# A nanobody against a Roadblock/LAMTOR2 domain-containing protein

The target was a Roadblock/LAMTOR2 domain-containing protein from unclassified Deltaproteobacteria.

Target sequence: MFQEILQKISTHVDGVMGCMLLDHDSVPISQIFPNVDEESITMMAVEVTNLLASLKKRNALEEMGQVEEFMLTTERLTALCRIVGGEYILLLALAPNADIERGRTMLRLMSPWIEKIL

Starting nanobody, numbered sequentially along the chain: QVQLVESGGGSVQAGGSLRLSCAASGVLNSDYLLGWFRQAPGKQREFVAAIFADGTSRYYADSVKGRFTITRDNAKNTMYLQMDSLKPEDTAVYYCNAVDFDNIPDDDEYWGQGTQVTVSS

The two are predicted to dock like this:
Amino acid sequence: MFQEILQKISTHVDGVMGCMLLDHDSVPISQIFPNVDEESITMMAVEVTNLLASLKKRNALEEMGQVEEFMLTTERLTALCRIVGGEYILLLALAPNADIERGRTMLRLMSPWIEKIL
Amino acid sequence: QVQLVESGGGSVQAGGSLRLSCAASGVLNSDYLLGWFRQAPGKQREFVAAIFADGTSRYYADSVKGRFTITRDNAKNTMYLQMDSLKPEDTAVYYCNAVDFDNIPDDDEYWGQGTQVTVSS
């Protein structure tokens, strides 16, 4: 189910540190951490979720429509986030050498499948 | 350059059966996801069933579980949806979809044109 989808994302993008499907309260529905300490990625997921919640409170963004995706790049990783079904978060944490565009594409391709199963 | 063509739709009385086919023209690589979706008039498109390339992972929407069976025939490059015990609420246009994981980001997703299924009471 969701675990198989996350597995496909994680195996078709080089440099995946973690992949998570979260509800709007940062509670994992499914997750995978192929090569790293999951605690670090889980902590980052909470911070990304808090940032998204803060963005949703802004009236100006409400006029622009719903947030569809968000990217945060640091010296040590890139977090790619795609909003699924209006309130769920599909998060992909990538190492610095990873193919970001391939990661974005995998999230885009899998989002309709996740949305329709949720 | 893959094209998906659905067939096997039609009208049937409640309790009847239909088998849908989705034929792929062209080459899907070795790692793909195939699925069926449906859209009833005035409703959003919804998931019906899916099968991964390895053939061991099959998934069904709760509304069709136990009544519908997804299969594939790799020699014919064709996916099937066997629909038994059909109900009026199964009336919809049925679409097949393919995601080719080996072709990302170029030509990575394909949709068929759809086939109508009508179930009368």

All structures and all gains or losses in binding described here were computed, and none was checked by experiment.

## CDR3 and CDR1

The first candidate carried V99F in CDR3, which was predicted to be tolerated, with no real gain or loss. The valine had rested against target M110 and W113, and the larger ring also reached L109. Elsewhere, binder D102 gained a hydrogen bond to target H12, while binder F101 lost touch with target M106. These changes may have offset one another, and the starting design remained the baseline.

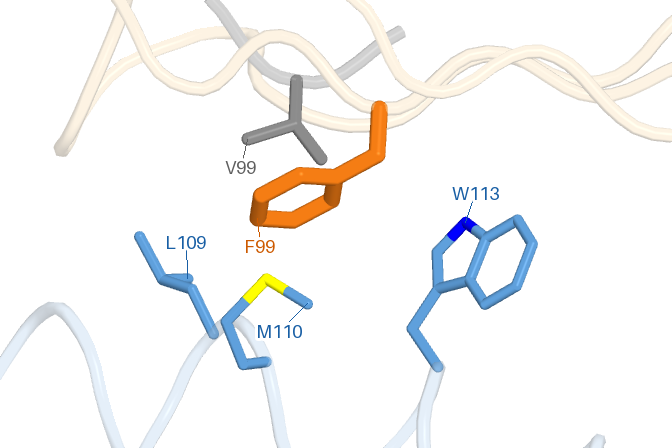
V99F beside target L109, M110 and W113, with the old side chain in gray, the new one in orange and target residues in blue. Dashes in these pictures mark polar contacts in a single prediction; the text goes by what most predictions agree on, which may be fewer bonds.

L28T, in CDR1, was predicted to stabilize the complex and became the baseline. Neither leucine nor threonine made lasting contact with the target. The hydrogen bond from binder D102 to target H12 appeared again, while backbone hydrogen bonds from binder R45 to target K116 and from binder I104 to target R102 disappeared. The contacts did not explain the gain, though an indirect effect on the loop was possible.

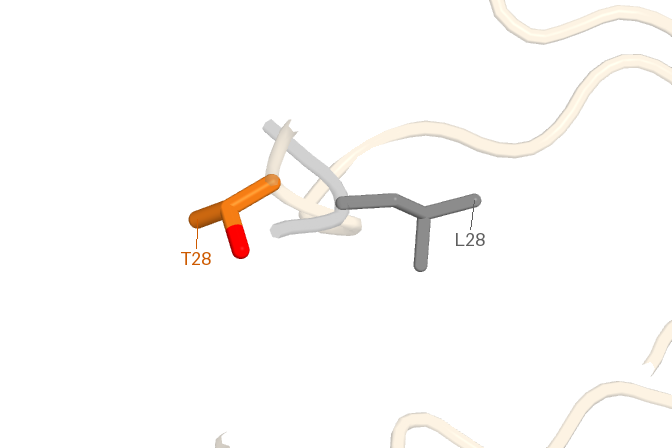
L28T, with no target residue near enough to be drawn.

When V99F was combined with F101M, also in CDR3, the modelled interface deteriorated and the pair was dropped. F101 had lain against target K8, H12, M106 and M110, and methionine kept all but M106. F99 reached target L109 but this time missed W113. Farther away, binder F47 and A50 lost target M1, and binder Y59 lost its packing against E4, suggesting that the whole binder had shifted.

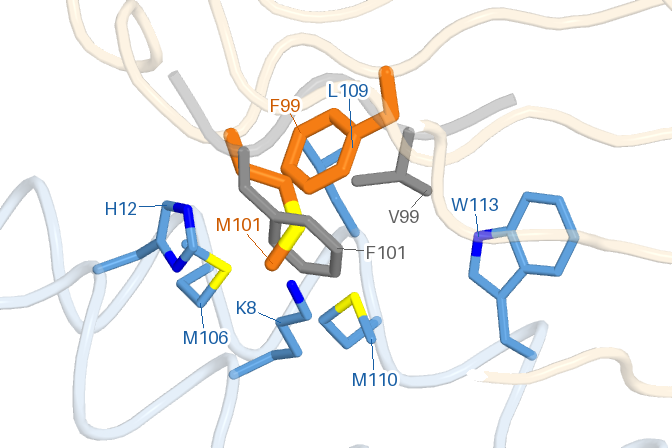
F101M and V99F with target K8, H12, M106, L109, M110 and W113.

## Facing the target's N-terminal helix

The CDR1 pair D31E and L33Y was predicted to be severely damaging. In the baseline, D31 formed a salt bridge with target K8 and a hydrogen bond with H12, while L33 leaned on target W113. The candidate could not be placed reliably, so its new contacts were unknown. Glutamate keeps the charge but reaches farther, and tyrosine is much bulkier than leucine; either could have spoiled a close fit.

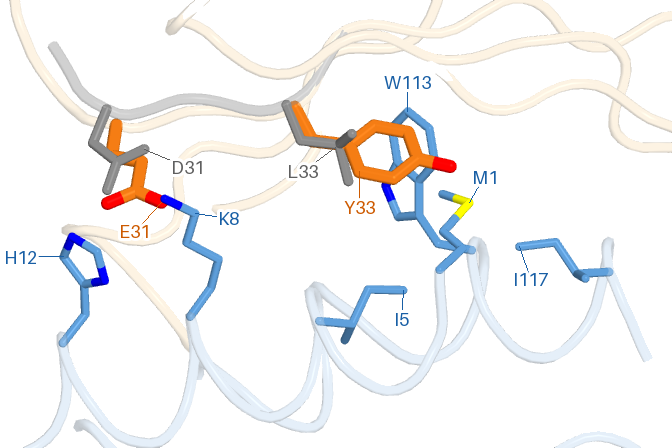
L33Y and D31E, laid onto the earlier design's pose, near target M1, I5, K8, H12, W113 and I117.

F52Y in CDR2, together with D107Y in CDR3, made the nanobody far less likely to bind, by the model. F52 had sat against target M1, E4 and K8, whereas binder D107 had no persistent partner. No dependable binding geometry emerged. An added hydroxyl might have crowded position 52, but the loss of an acidic residue from CDR3 could not be ruled out as the cause.

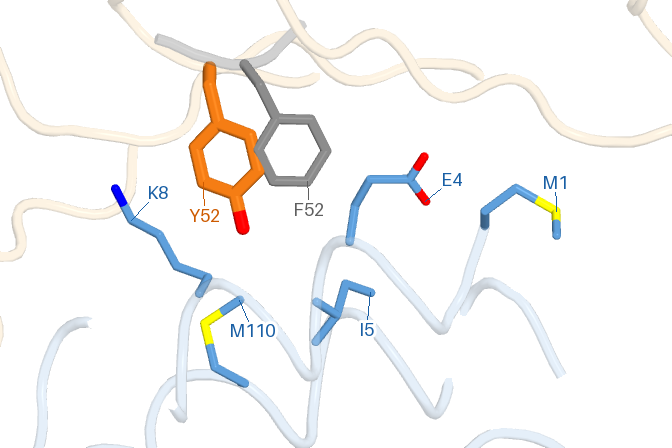
F52Y among target M1, E4, I5, K8 and M110.

For S57G with Y59R, both in CDR2, the predicted effect was negative. Both original residues had hydrogen-bonded to target E4, and the Y59 ring also covered M1 and E4. Arginine could in principle pair with that glutamate, but the model found no convincing arrangement. Giving up both hydroxyls and an aromatic surface plausibly cost more than the charge could return.

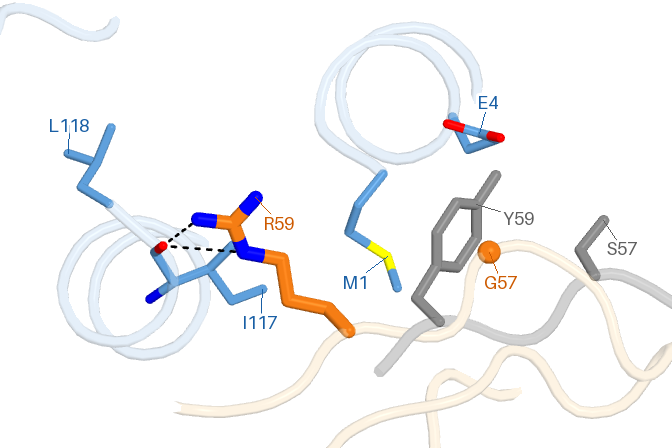
Y59R and S57G near target M1, E4, I117 and L118.

F101M on its own was predicted to destabilize the complex. The position of this candidate on the target was uncertain, but the single mutation did isolate the value of F101. Its ring joined K8 and H12, near the target's N terminus, to M106 and M110 in the C-terminal helix. A flexible methionine, although hydrophobic, probably filled that space less well.

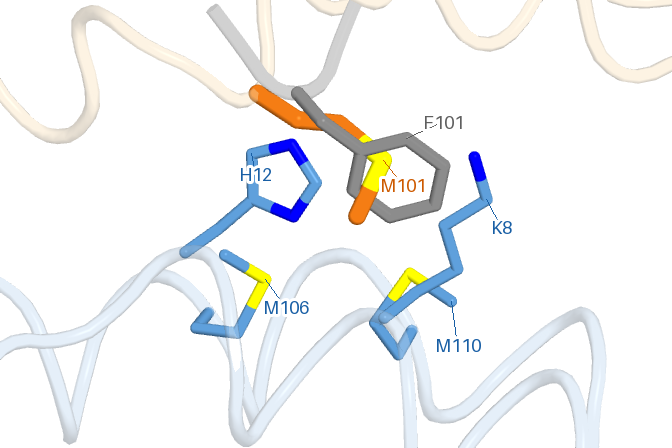
F101M beside target K8, H12, M106 and M110.

With F52W alone, the modelled interface deteriorated sharply, and the binder no longer had a well-defined placement. The phenylalanine's site against target M1, E4 and K8 apparently needed more than just an aromatic residue. The larger indole may not have fitted, which would agree with the earlier candidate containing tyrosine here.

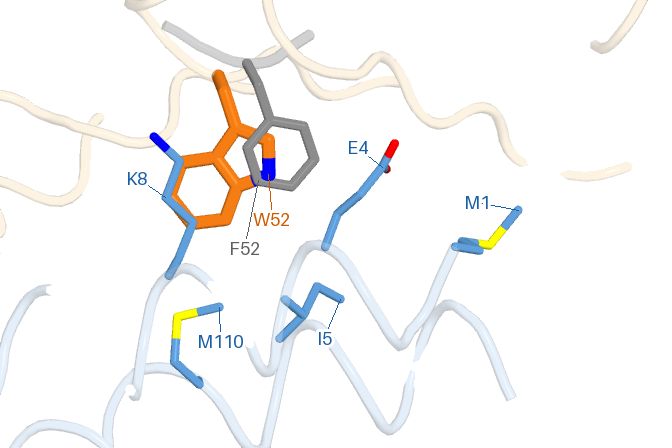
F52W with target M1, E4, I5, K8 and M110.

Y59K and F101H together were predicted to be highly damaging. They replaced the CDR2 ring next to target M1 and E4 and the CDR3 ring next to target M106 and M110, and left no trustworthy complex to inspect. Lysine lacks a flat face and histidine is smaller and more polar than phenylalanine, so both may have weakened packing.

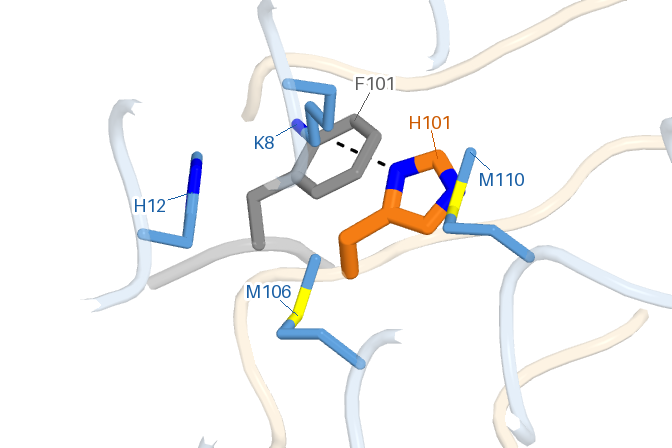
F101H near target K8, H12, M106 and M110.

The predicted effect of D31R in CDR1 with D108N in CDR3 was strongly negative. The binder's aspartates had formed salt bridges with target K8 and R108, respectively. Although the new contacts could not be established, the chemistry suggested a reason: arginine would bring positive charge toward a lysine, and asparagine would leave an arginine without its countercharge. Their separate shares were unknown.

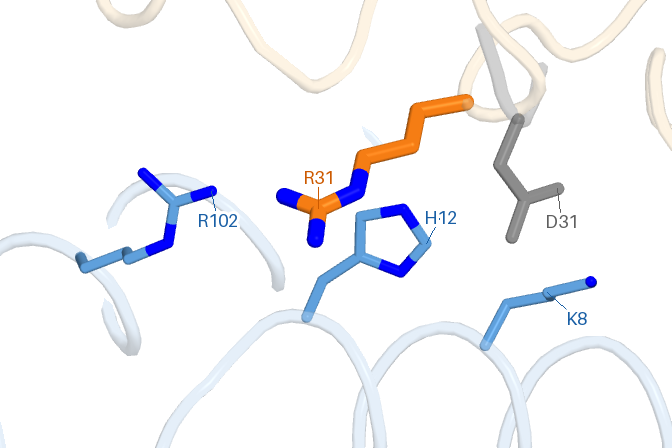
D31R near target K8, H12 and R102.

## Along the target's C-terminal helix

L33P, in CDR1, was predicted to destabilize the complex greatly. Leucine had offered a hydrophobic surface to target W113, and with proline the model did not settle on a binding mode. Proline has less reach, restricts the backbone and lacks an amide hydrogen, so the damage could have involved the nanobody's own shape as well as that contact.

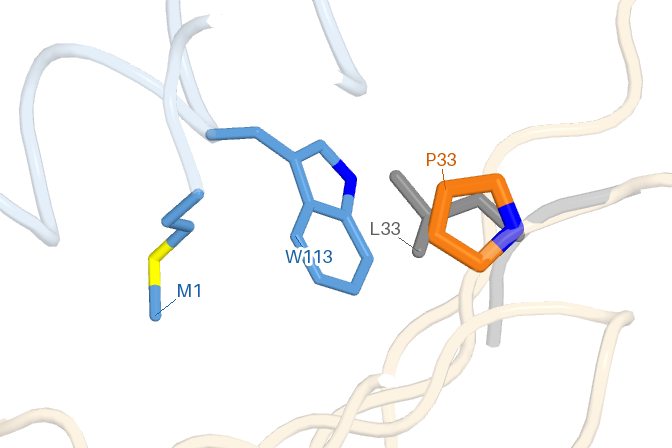
L33P beside target M1 and W113.

D108L, in CDR3, left the binder less likely to bind, by the model, and the L28T design stayed the baseline. The aspartate had touched target L109 and paired with target R108. Leucine might suit the former but cannot form a salt bridge with the latter. With the docking uncertain, a preference for a charged or polar residue here was only an inference.

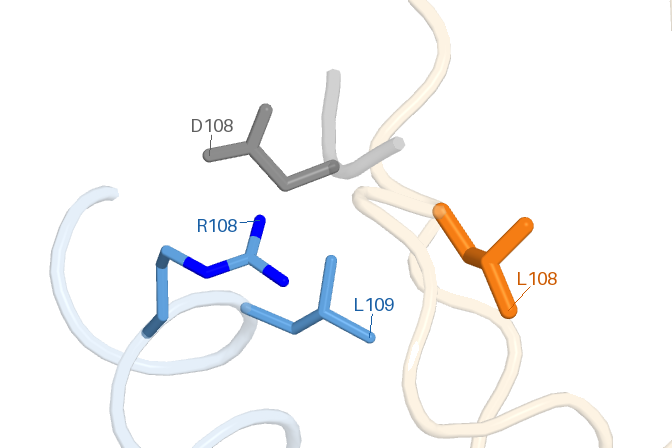
D108L, laid onto the earlier design's pose, next to target R108 and L109.

V99F with P105Y, both in CDR3, was predicted to be advantageous, and both entered the baseline. F99 now spanned target M106, L109, M110 and W113, while Y105 rested against target T105, which proline had only grazed. Binder F52 gained target I5, and binder F101 and D102 made backbone hydrogen bonds to target R102. Binder I104 lost target L109, and the salt bridge from binder D108 to target R108 disappeared, so that pairing was dispensable here. V99F had been neutral in the starting design, but P105Y was never tried alone, and the credit belonged to the combination.

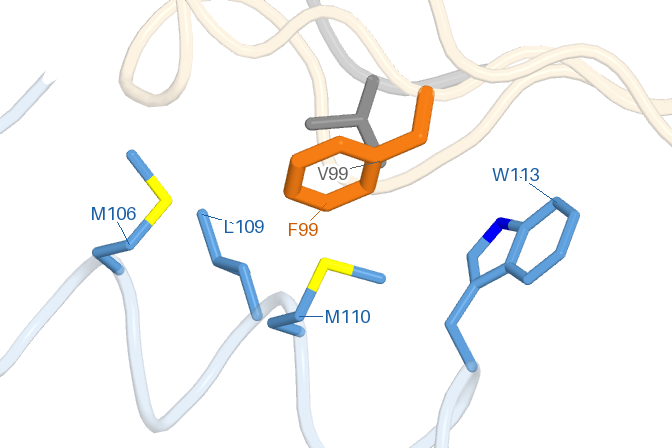
V99F with target M106, L109, M110 and W113.

S57R in CDR2 with Y105L in CDR3 made the modelled interface deteriorate badly. R57 did form a salt bridge with target E4, which the serine had simply touched. However, L105 only brushed target R102, T105, M106 and L109. The backbone hydrogen bonds from binder F101 and D102 to target R102 were lost, as was the contact of binder I104 with target T105. A loosened CDR3 may have outweighed the new charge pair, though neither mutation was isolated.

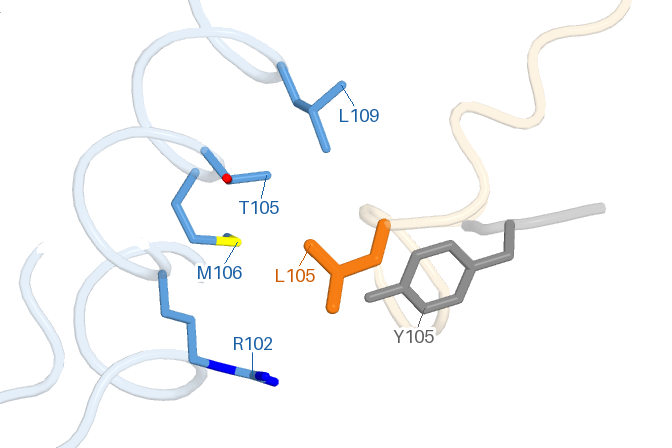
Y105L, with the old binder laid onto the new pose, near target R102, T105, M106 and L109.

Combining L34Q in CDR1 with F99W in CDR3 had a large negative predicted effect. L34 had been only marginally in contact with target W113, and glutamine made no regular contact. W99 kept target L109 and M110 but lost M106 and W113. Binder F101 also lost M106 and its backbone bond to target R102, and binder D31 no longer lay against H12. Tryptophan may have been too large, or the polar glutamine may have disturbed the nanobody's core.

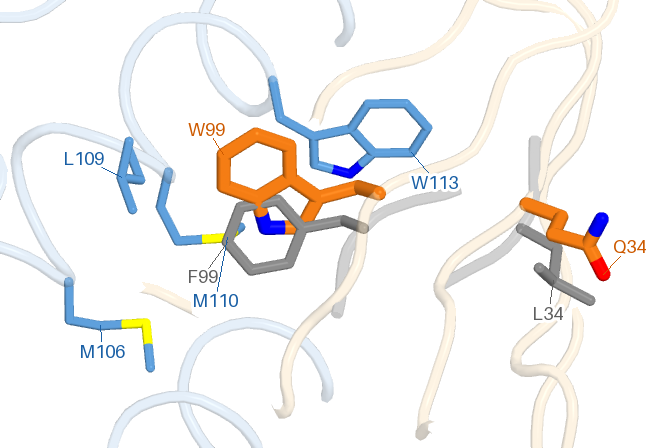
F99W and L34Q with target M106, L109, M110 and W113.

L33I in CDR1 with F52V in CDR2 was predicted to destabilize the complex severely and gave no credible placement. In this baseline both original residues touched target I5, with L33 also meeting W113 and F52 meeting E4 and K8. The replacements were still hydrophobic, but isoleucine branches closer to the backbone and valine is much smaller than phenylalanine. Shape therefore seemed to matter at one or both positions.

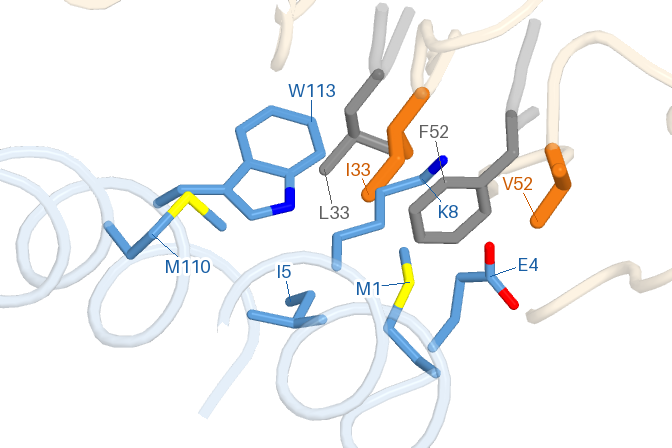
L33I and F52V among target M1, E4, I5, K8, M110 and W113.

With T56S in CDR2 and I104L in CDR3, the modelled interface improved, and both were kept. Position 56 stayed clear of the target, and L104 met the same target residues as isoleucine had: R102, T105 and M106. Binder D102 lost its hydrogen bond to target H12, and binder D108 lost contact with target L109. Leucine may have fitted the helix better, but the contacts showed no clear reason and did not separate the mutations.

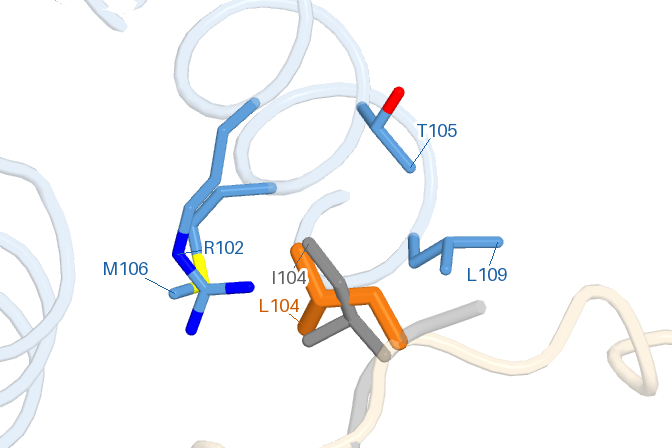
I104L beside target R102, T105, M106 and L109.

## The whole interface

That candidate was the best overall, carrying L28T, T56S, V99F, I104L and P105Y. It had a confidently modelled interface and was predicted to be far more likely to bind than the starting nanobody.

Final sequence: QVQLVESGGGSVQAGGSLRLSCAASGVTNSDYLLGWFRQAPGKQREFVAAIFADGSSRYYADSVKGRFTITRDNAKNTMYLQMDSLKPEDTAVYYCNAFDFDNLYDDDEYWGQGTQVTVSS

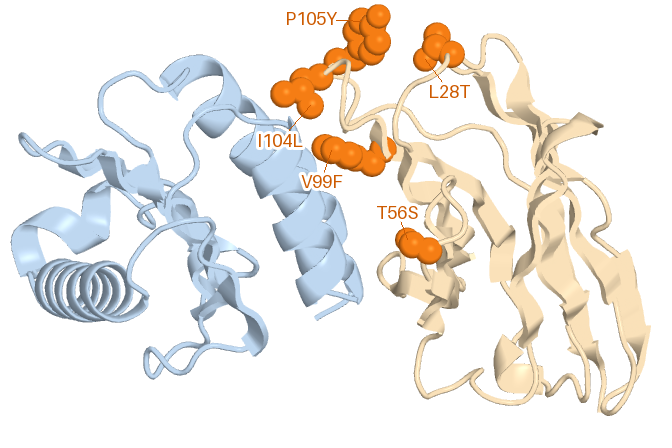
The final complex, with the target in pale blue, the binder in pale orange and side chains that differ from the start as orange spheres.

The predictions favored a close hydrophobic fit across the target's N- and C-terminal helices. Binder F99 covered target M106, L109, M110 and W113, F101 bridged toward K8 and H12, and L104 lay against R102, T105 and M106. Binder L33, F52 and Y59 together covered target M1, E4, I5 and K8, with L33 also reaching W113. Framework residues F37, R45, F47 and W111 extended the interface over target W113, K116 and I117.

Around this core, the model favored acidic partners for the target's basic residues: binder D31 and D54 for K8, and binder D106 for R108. Hydrogen bonds joined binder Y59 to target E4, binder D31 to target H12, and the CDR3 backbone to target R102. Binder Y105 was part of an improving pair, although it had no firm contact in the final model.

The predictions argued most directly against tryptophan at binder position 52, proline at 33, methionine at 101 and leucine at 108. Evidence from paired mutations also discouraged replacing D31 or Y59, enlarging F99 to tryptophan, or trading a well-fitted ring for a possible salt bridge.